The binder covers a patch of an HTH hxlR-type domain-containing protein from Rhodobium where helices meet a pair of strands and the loop between them. Arginines give this surface positive charge, while valines and prolines make the loop a nonpolar ledge.

Target sequence: MHCNCPVTTTLEILGGRWKPIILYCLQDGPVRFNALKRMIPGITQRMLTLSLRELETDGLILRHVREVVPPHVDYAMSPLGDSLRPVLHAMNEWGAYYRTQTTPQKARSDAA

The starting design is a minibinder of 81 residues: GLEDFDFDALEDYAKLLLKRIKENGGSEETRKKLAAAKKQAVEWLNNEDDDADDADDDDAKALAIYRMFHDIYYELYAARQ

Modelled complex:
């Protein structure tokens, strides 16, 4: 963690399993907290809450509270967060490529 | 239903309930319930040993905390009318 190259900063900001995934989900506009939870299989209430708080603290997302009862919360990319789009898309494209190149034979079915 | 609550909005819910108590003179018992609910929510978020929980367990704990806030809301708004 003592290298000062800019890649280190990117890894620190996008660290953890959930933050790049959350940002990827927000690219198409504001998303309500519960909708984000449904879009991300396996994430818990606590982990989503903490990840969103860290992303907000780092200036990557904006939090908007709708004043209804009970209150609703929407999240959107900030301008800084939006500048990550090329990075998020590259991560997604490489992940897709990797899946086609490294699959040990898992069970596949051609059943119809 | 309760499945539609936004857990991340609980702090905002607490602010709304506190404002109602200040405006309408909520009881000391109600103020203590709100303080206890806020404390429990903070402790839940800061608990580092939650990685053993499955998704159903996490939702049940979040719902229990939400119900504490909603019960206070019911006391303040429904009972006064």
């Amino acid at each position: 963690m003592h290298c000062n190259c800019p890649v280190t900063t990117t890894l620190e900001i996008l660290g953890g399993r959930w933050k790049p995934i959350i940002l990827y989900c927000l690219q198409d506009g504001p998303v309500r907290f519960n909708a984000l939870k449904r879009m991300i299989p396996g994430i818990t209430q606590r982990m989503l809450t903490l990840s969103l708080r860290e992303l907000e603290t780092d200036g990557l997302i904006l939090r908007h509270v709708r004043e209804v009862v009970p209150p609703h919360v929407d999240y959107a990319m900030s301008p800084l967060g939006d500048s990550l789009r090329p990075v998020l898309h590259a991560m997604n494209e490489w992940g897709a490529y990797y899946r086609t190149q490294t699959t040990p034979q898992k069970a596949r079915s051609d059943a119809a | 239903g309760l499945e539609d609550f936004d857990f991340d909005a609980l702090e905002d819910y607490a602010k709304l309930l506190l404002k109602r108590i200040k405006e309408n003179g909520g009881s000391e018992e109600t103020r203590k319930k709100l303080a206890a609910a806020k404390k429990q929510a903070v402790e839940w978020l800061n608990n580092e040993d939650d990685d053993a929980d499955d998704a159903d367990d996490d939702d049940a704990k979040a719902l229990a905390i939400y119900r504490m806030f909603h019960d206070i809301y019911y006391e303040l708004y429904a009972a006064r009318q």

Nothing here was measured: both the structures and the effects on binding are computed predictions. Each round edits the parent sequence, meaning the best design so far.

## Round 1: D58L

As a result of D58L, predicted affinity decreases. In the binder's third helix, Asp58 sits against the target's Thr44 and Gln45 and hydrogen bonds to the Gln45 backbone. Leucine's side chain cannot make that bond and finds no lasting contact, which likely explains the drop.

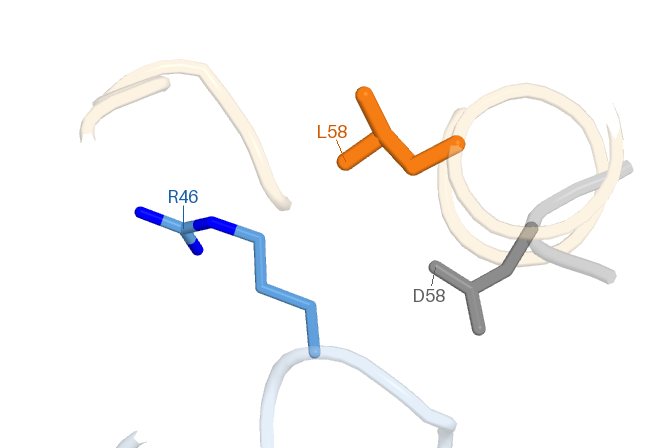
D58L near target Arg46, with the old binder overlaid on the new pose, the old side chain gray, the new one orange and the target blue. In every panel, a dashed line is a polar contact in that particular model; the discussion ignores those that don't recur across predictions.

## Round 2: F5D + D8T

F5D + D8T is predicted to weaken binding to the target sharply. In the binder's opening loop, the Phe5 backbone bonds to target Asn34, and Asp8 forms salt bridges with target Arg53 and Arg63. The edited binder cannot be placed reliably, so its contacts are unknown and neither edit can be singled out.

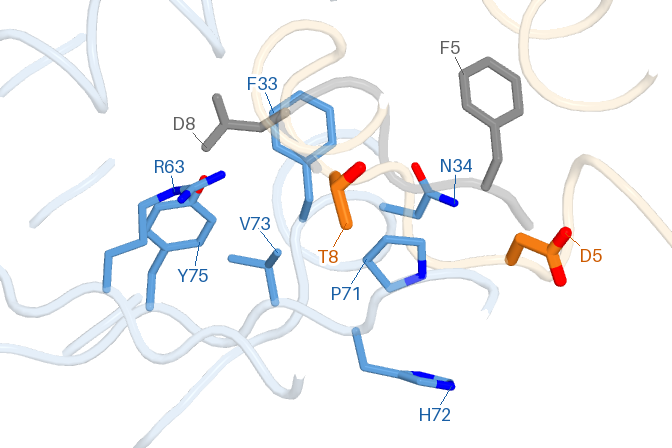
F5D + D8T with target Phe33, Asn34, Arg63 and Tyr75.

## Round 3: D8G + K19R

D8G + K19R: a better binder, by prediction. Gly8 gives up the aspartate's salt bridges and its contacts with target Phe33, Thr49 and Tyr75, keeping only the backbone hydrogen bond to Arg63. Meanwhile, binder Asp6 gains contact with target His72, and binder Ala9 with Val73, so glycine may let the loop settle closer.

Position 19, in the first helix, has no stable contact as lysine or arginine here. The credit cannot be divided, and both edits enter the parent sequence.

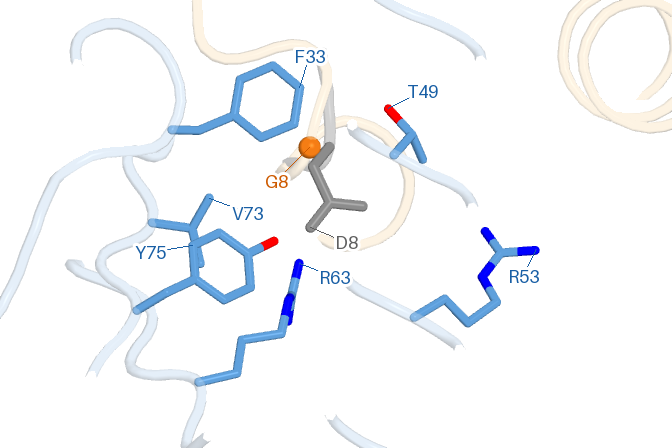
D8G with target Phe33, Arg53, Arg63 and Tyr75.

## Round 4: A55N + D58H

With A55N + D58H, modelled affinity falls. In the third helix, Asn55 rests against target Thr44, which alanine only grazed, but His58 loses the aspartate's hold on Thr44 and Gln45. That echoes Leu58 and suggests a need for aspartate, though Asn55 could also contribute.

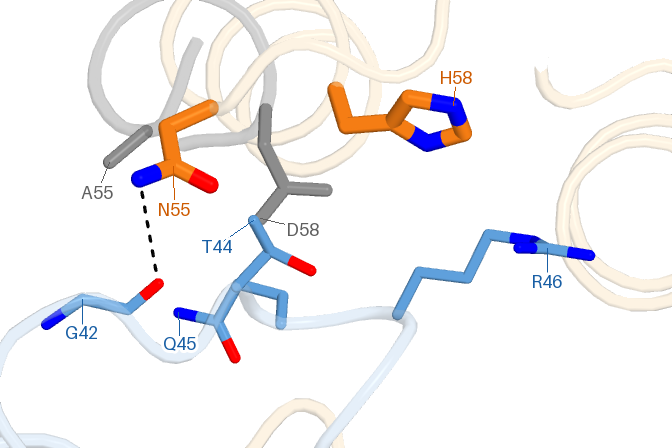
A55N + D58H with target Thr44, Gln45 and Arg46.

## Round 5: A9M

A9M greatly weakens predicted binding. Methionine touches target Pro71 and Val73 just as alanine does, but binder Asp6 loses its bond to the Asn34 backbone and its contact with His72, and binder Tyr66 leaves Pro70. The longer side chain probably wedges the opening loop out of place.

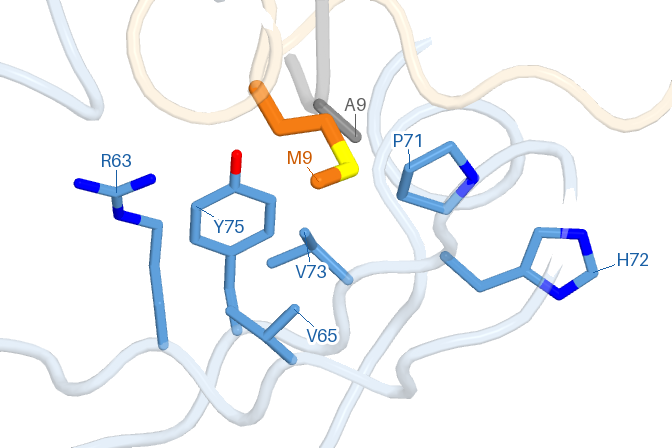
A9M with target Pro71, His72 and Val73.

## Round 6: D12E

D12E: a worse binder in the model. Both acids at this first-helix position form a salt bridge with target Arg63 and lie against Val65 and Pro71. The contacts don't explain the loss, though glutamate's extra length may fit less comfortably.

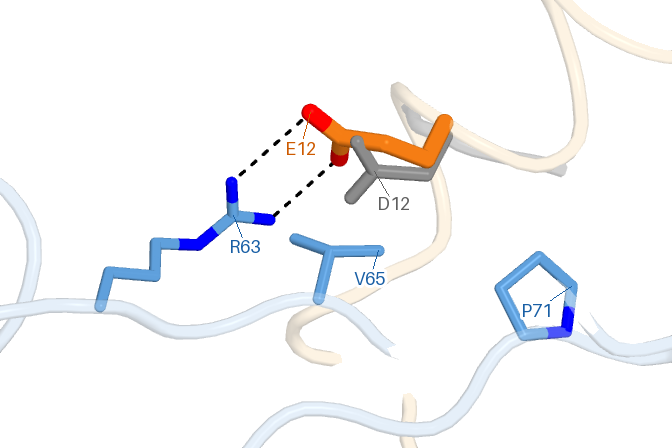
D12E with target Arg63, Val65 and Pro71.

## Round 7: G8S

As a result of G8S, computed affinity drops steeply. Serine keeps the backbone bond to target Arg63, touches Phe33 and hydrogen bonds to Tyr75. Nearby, however, binder Asp6 loses its salt bridge with Arg32 and its bond to the Asn34 backbone. Even a small side chain seems to shift this loop, costing more than its new contacts repay.

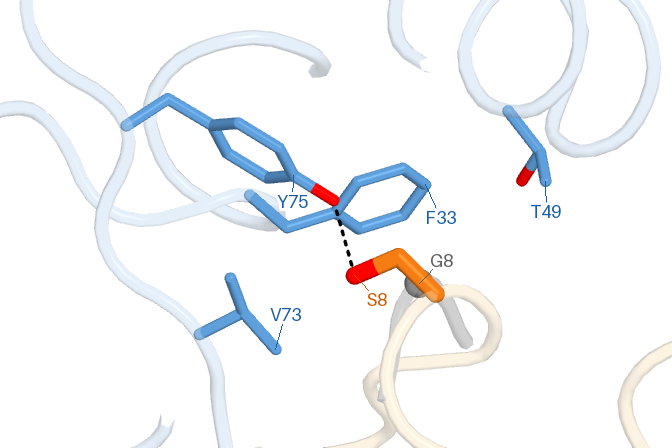
G8S with target Phe33, Thr49, Val73 and Tyr75.

## Round 8: A41Y

A41Y strengthens predicted binding to the target. Ala41, in the second helix, makes no lasting contact, whereas tyrosine reaches across to hydrogen bond with target Arg53. That bond plausibly outweighs the accompanying losses: binder Phe7 leaves target Phe33, and binder Asp59 drops its salt bridge with Lys37. Tyr41 joins the parent sequence.

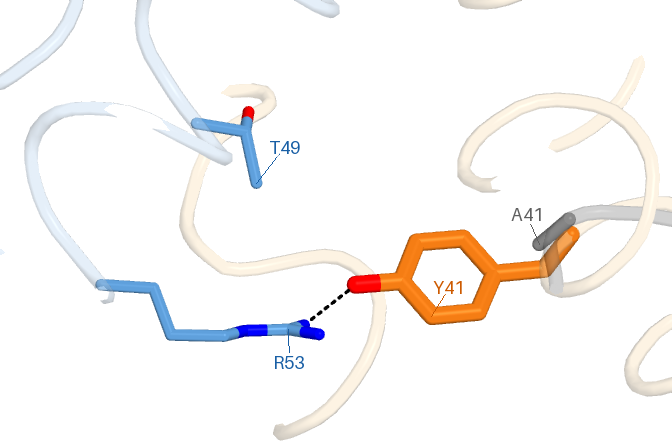
A41Y with target Thr49 and Arg53.

## Round 9: F5Y + A55E

F5Y + A55E: no real change in expected binding. Tyr5 keeps the backbone bond to target Asn34 but loses the contacts that Phe5 now makes with Pro70 and Pro71. Glu55 reaches target Gly42 and bonds to its backbone. The effects may cancel or both be small, and the parent sequence stays.

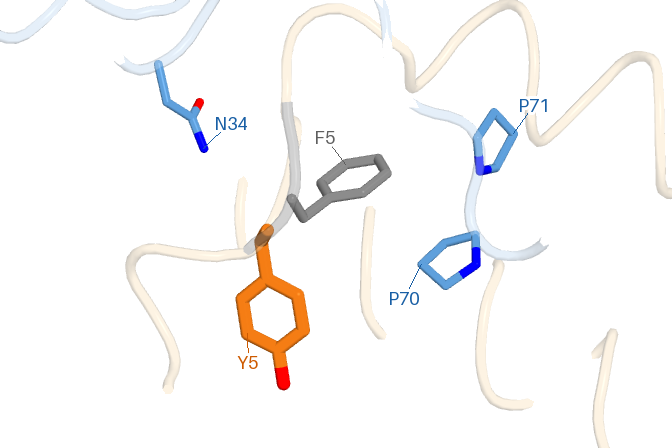
F5Y with target Asn34, Pro70 and Pro71.

## Round 10: F7Y

After F7Y, predicted affinity holds. Either ring at this loop position leans on target Gln45, and the added hydroxyl finds no partner on the target. The edit is not kept.

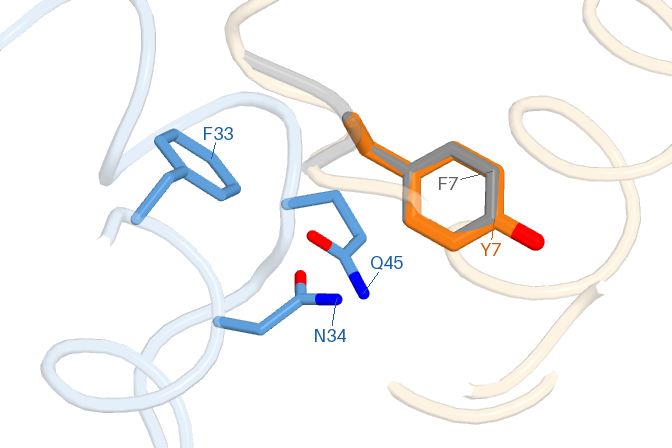
F7Y with target Phe33, Asn34 and Gln45.

## Round 11: N47G

N47G leaves modelled binding essentially unchanged. Asn47, just past the second helix, touches target Arg46 and bonds to it through the backbone, while glycine only brushes it. These contacts seem dispensable, perhaps because binder Trp44 and Leu45 also hold Arg46.

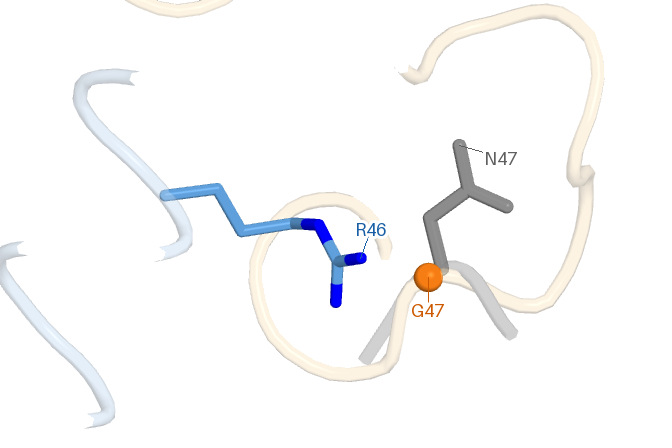
N47G with target Arg46.

## Round 12: Y13L

Y13L: a weaker predicted binder. From the first helix, Tyr13 spans target Val69, Pro70 and Pro71, but leucine reaches only Pro71. Binder Tyr66 also loses Pro70, and the return of Asp59's salt bridge with target Lys37 does not compensate. A broad aromatic face appears to suit this ledge, as such rings often stack well against proline.

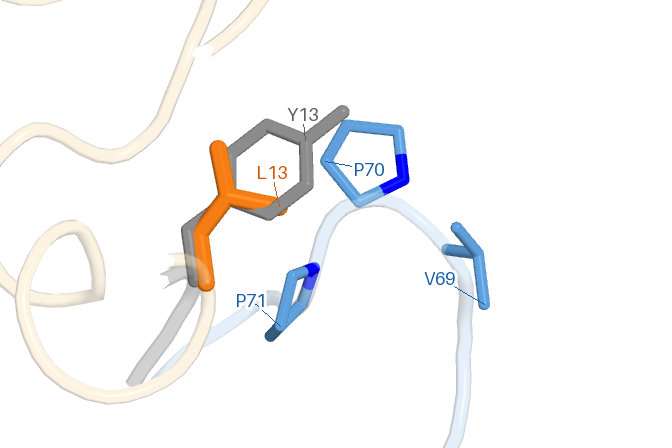
Y13L with target Val69, Pro70 and Pro71.

## Round 13: N46D

With N46D, computed affinity stays about level. Binder position 46, at the end of the second helix, only skims the target's Arg46 as either residue. The added negative charge forms no salt bridge, so mere proximity seems insufficient.

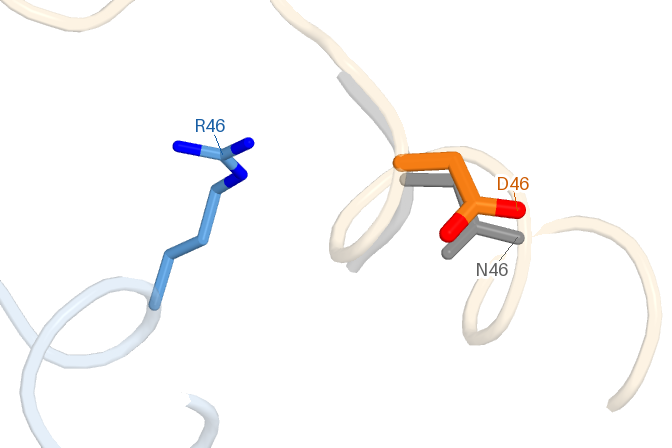
Binder edit N46D with target Arg46.

## Round 14: D50E

D50E leaves predicted binding much as it was. Neither acid, in the loop between the second and third helices, keeps in contact with the target, so the extra length probably matters little.

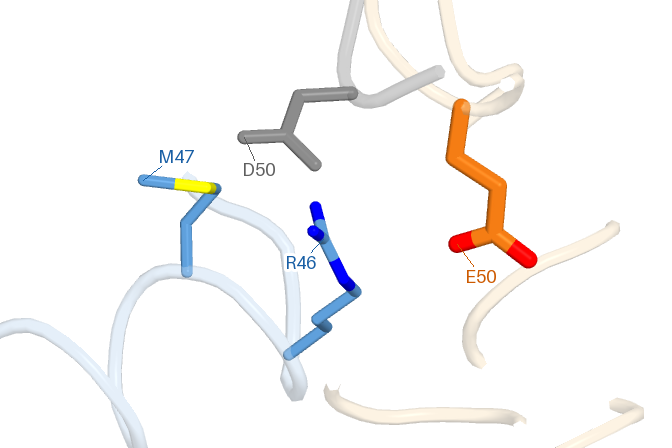
D50E with target Arg46 and Met47.

## Round 15: F5Y + F7Y

F5Y + F7Y: no appreciable change in modelled binding. This time Tyr5 keeps target Pro70 but loses Pro71 and the Asn34 bond. Tyr7 stays against Gln45, and binder Leu45 picks up contact with Arg46. Both positions appear to tolerate tyrosine without benefiting from it.

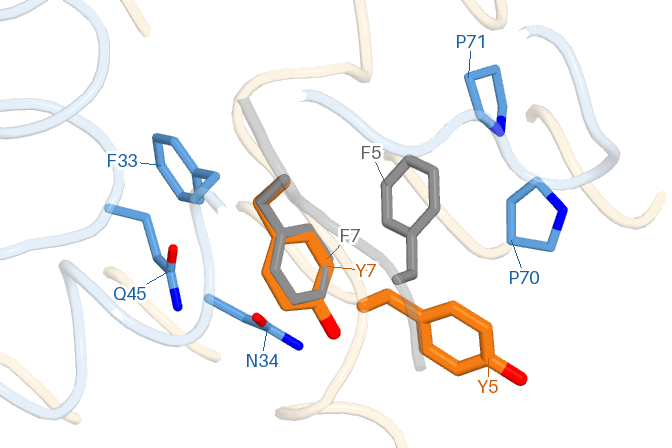
F5Y + F7Y with target Asn34, Gln45, Pro70 and Pro71.

## Round 16: D6K

As a result of D6K, predicted affinity plunges. Asp6 ties the opening loop to the target through a salt bridge with Arg32, hydrogen bonds to the Asn34 and Val73 backbones, and contacts with Phe33, His72 and Val73. Lysine retains only His72, and binder Phe5 and Ala9 lose contacts too. A long, positive side chain probably both misfits the site and repels Arg32.

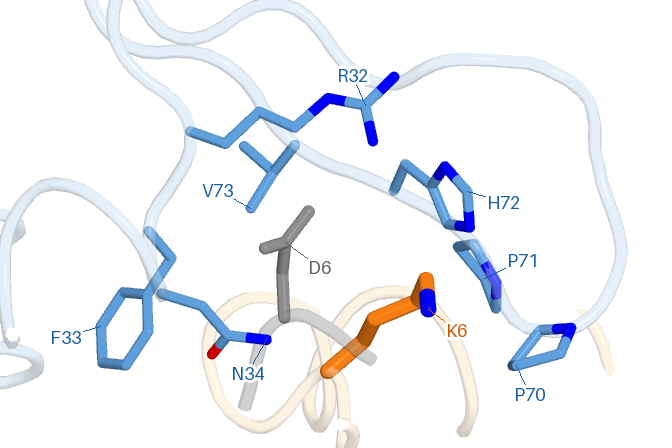
D6K with target Arg32, Phe33, Asn34, His72 and Val73.

## Round 17: A9K + N47T

A9K + N47T is expected to weaken binding severely. Thr47 preserves the asparagine's contacts with target Arg46. Lys9 keeps Val73 but loses Pro71, binder Phe5 leaves Pro70, and Asp6 again lets go of His72 and the Asn34 backbone. The resemblance to Met9 points to crowding at position 9, although this pair of edits cannot prove it.

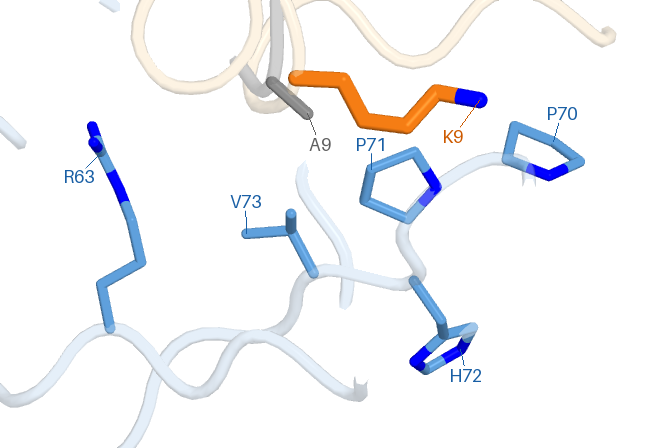
A9K with target Pro70, Pro71, His72 and Val73.

## Round 18: D6N

D6N: a far worse binder, by prediction. Asparagine is nearly aspartate's shape, and it keeps target His72, Val73 and the bond to the Val73 backbone. It loses the Arg32 salt bridge, the Asn34 bond and the Phe33 contact. Together with Lys6, this suggests that the negative charge itself matters.

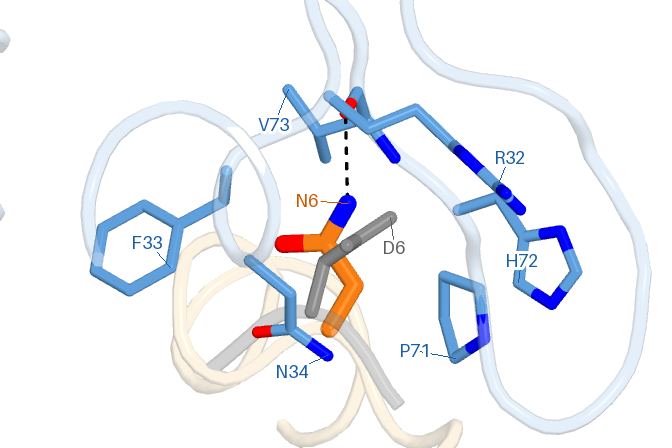
D6N with target Arg32, Phe33, Asn34 and Val73.

## The resulting design

The best design is the parent sequence from round 8, carrying D8G + K19R + A41Y: GLEDFDFGALEDYAKLLLRRIKENGGSEETRKKLAAAKKQYVEWLNNEDDDADDADDDDAKALAIYRMFHDIYYELYAARQ

It is predicted to bind far better than the start, with a confidently modelled interface. In this structure, binder Arg19 does form a salt bridge with target Glu67, and binder Glu11 forms one with Arg53, though neither was tested in isolation.

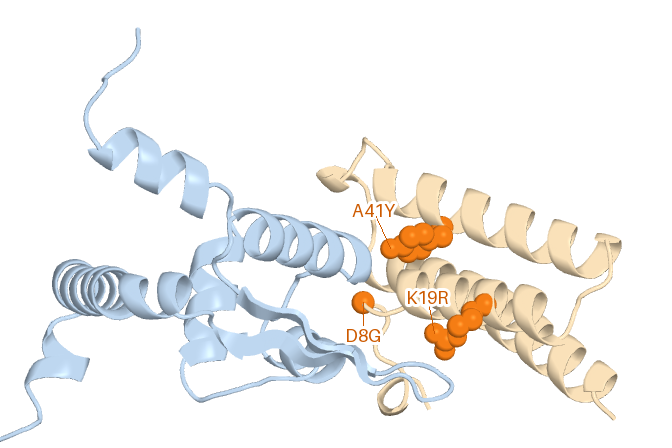
The whole final complex, with the target pale blue, the binder pale orange and the side chains that differ from the start as orange spheres.

## What this target wants

The predictions favor a close-fitting opening loop on the binder: aspartate at position 6 to meet target Arg32 and the nearby backbone, glycine at 8, and a small alanine at 9 against Pro71 and Val73. In the helices, they favor aspartate at 12 for Arg63, a broad aromatic ring at 13 for the valine and proline ledge, tyrosine at 41 to reach Arg53, and aspartate at 58 beside Thr44 and Gln45.

Binder positions 5 and 7 accept either phenylalanine or tyrosine, and the changes tried singly at 46, 47 and 50 make little predicted difference. The things to avoid are removing or reversing the charge at 6, adding bulk at 8 or 9, lengthening the acid at 12, shrinking the ring at 13 and giving up the hydrogen bonding at 58. Above all, the predictions disfavor edits that dislodge Asp6, even when they add contacts of their own.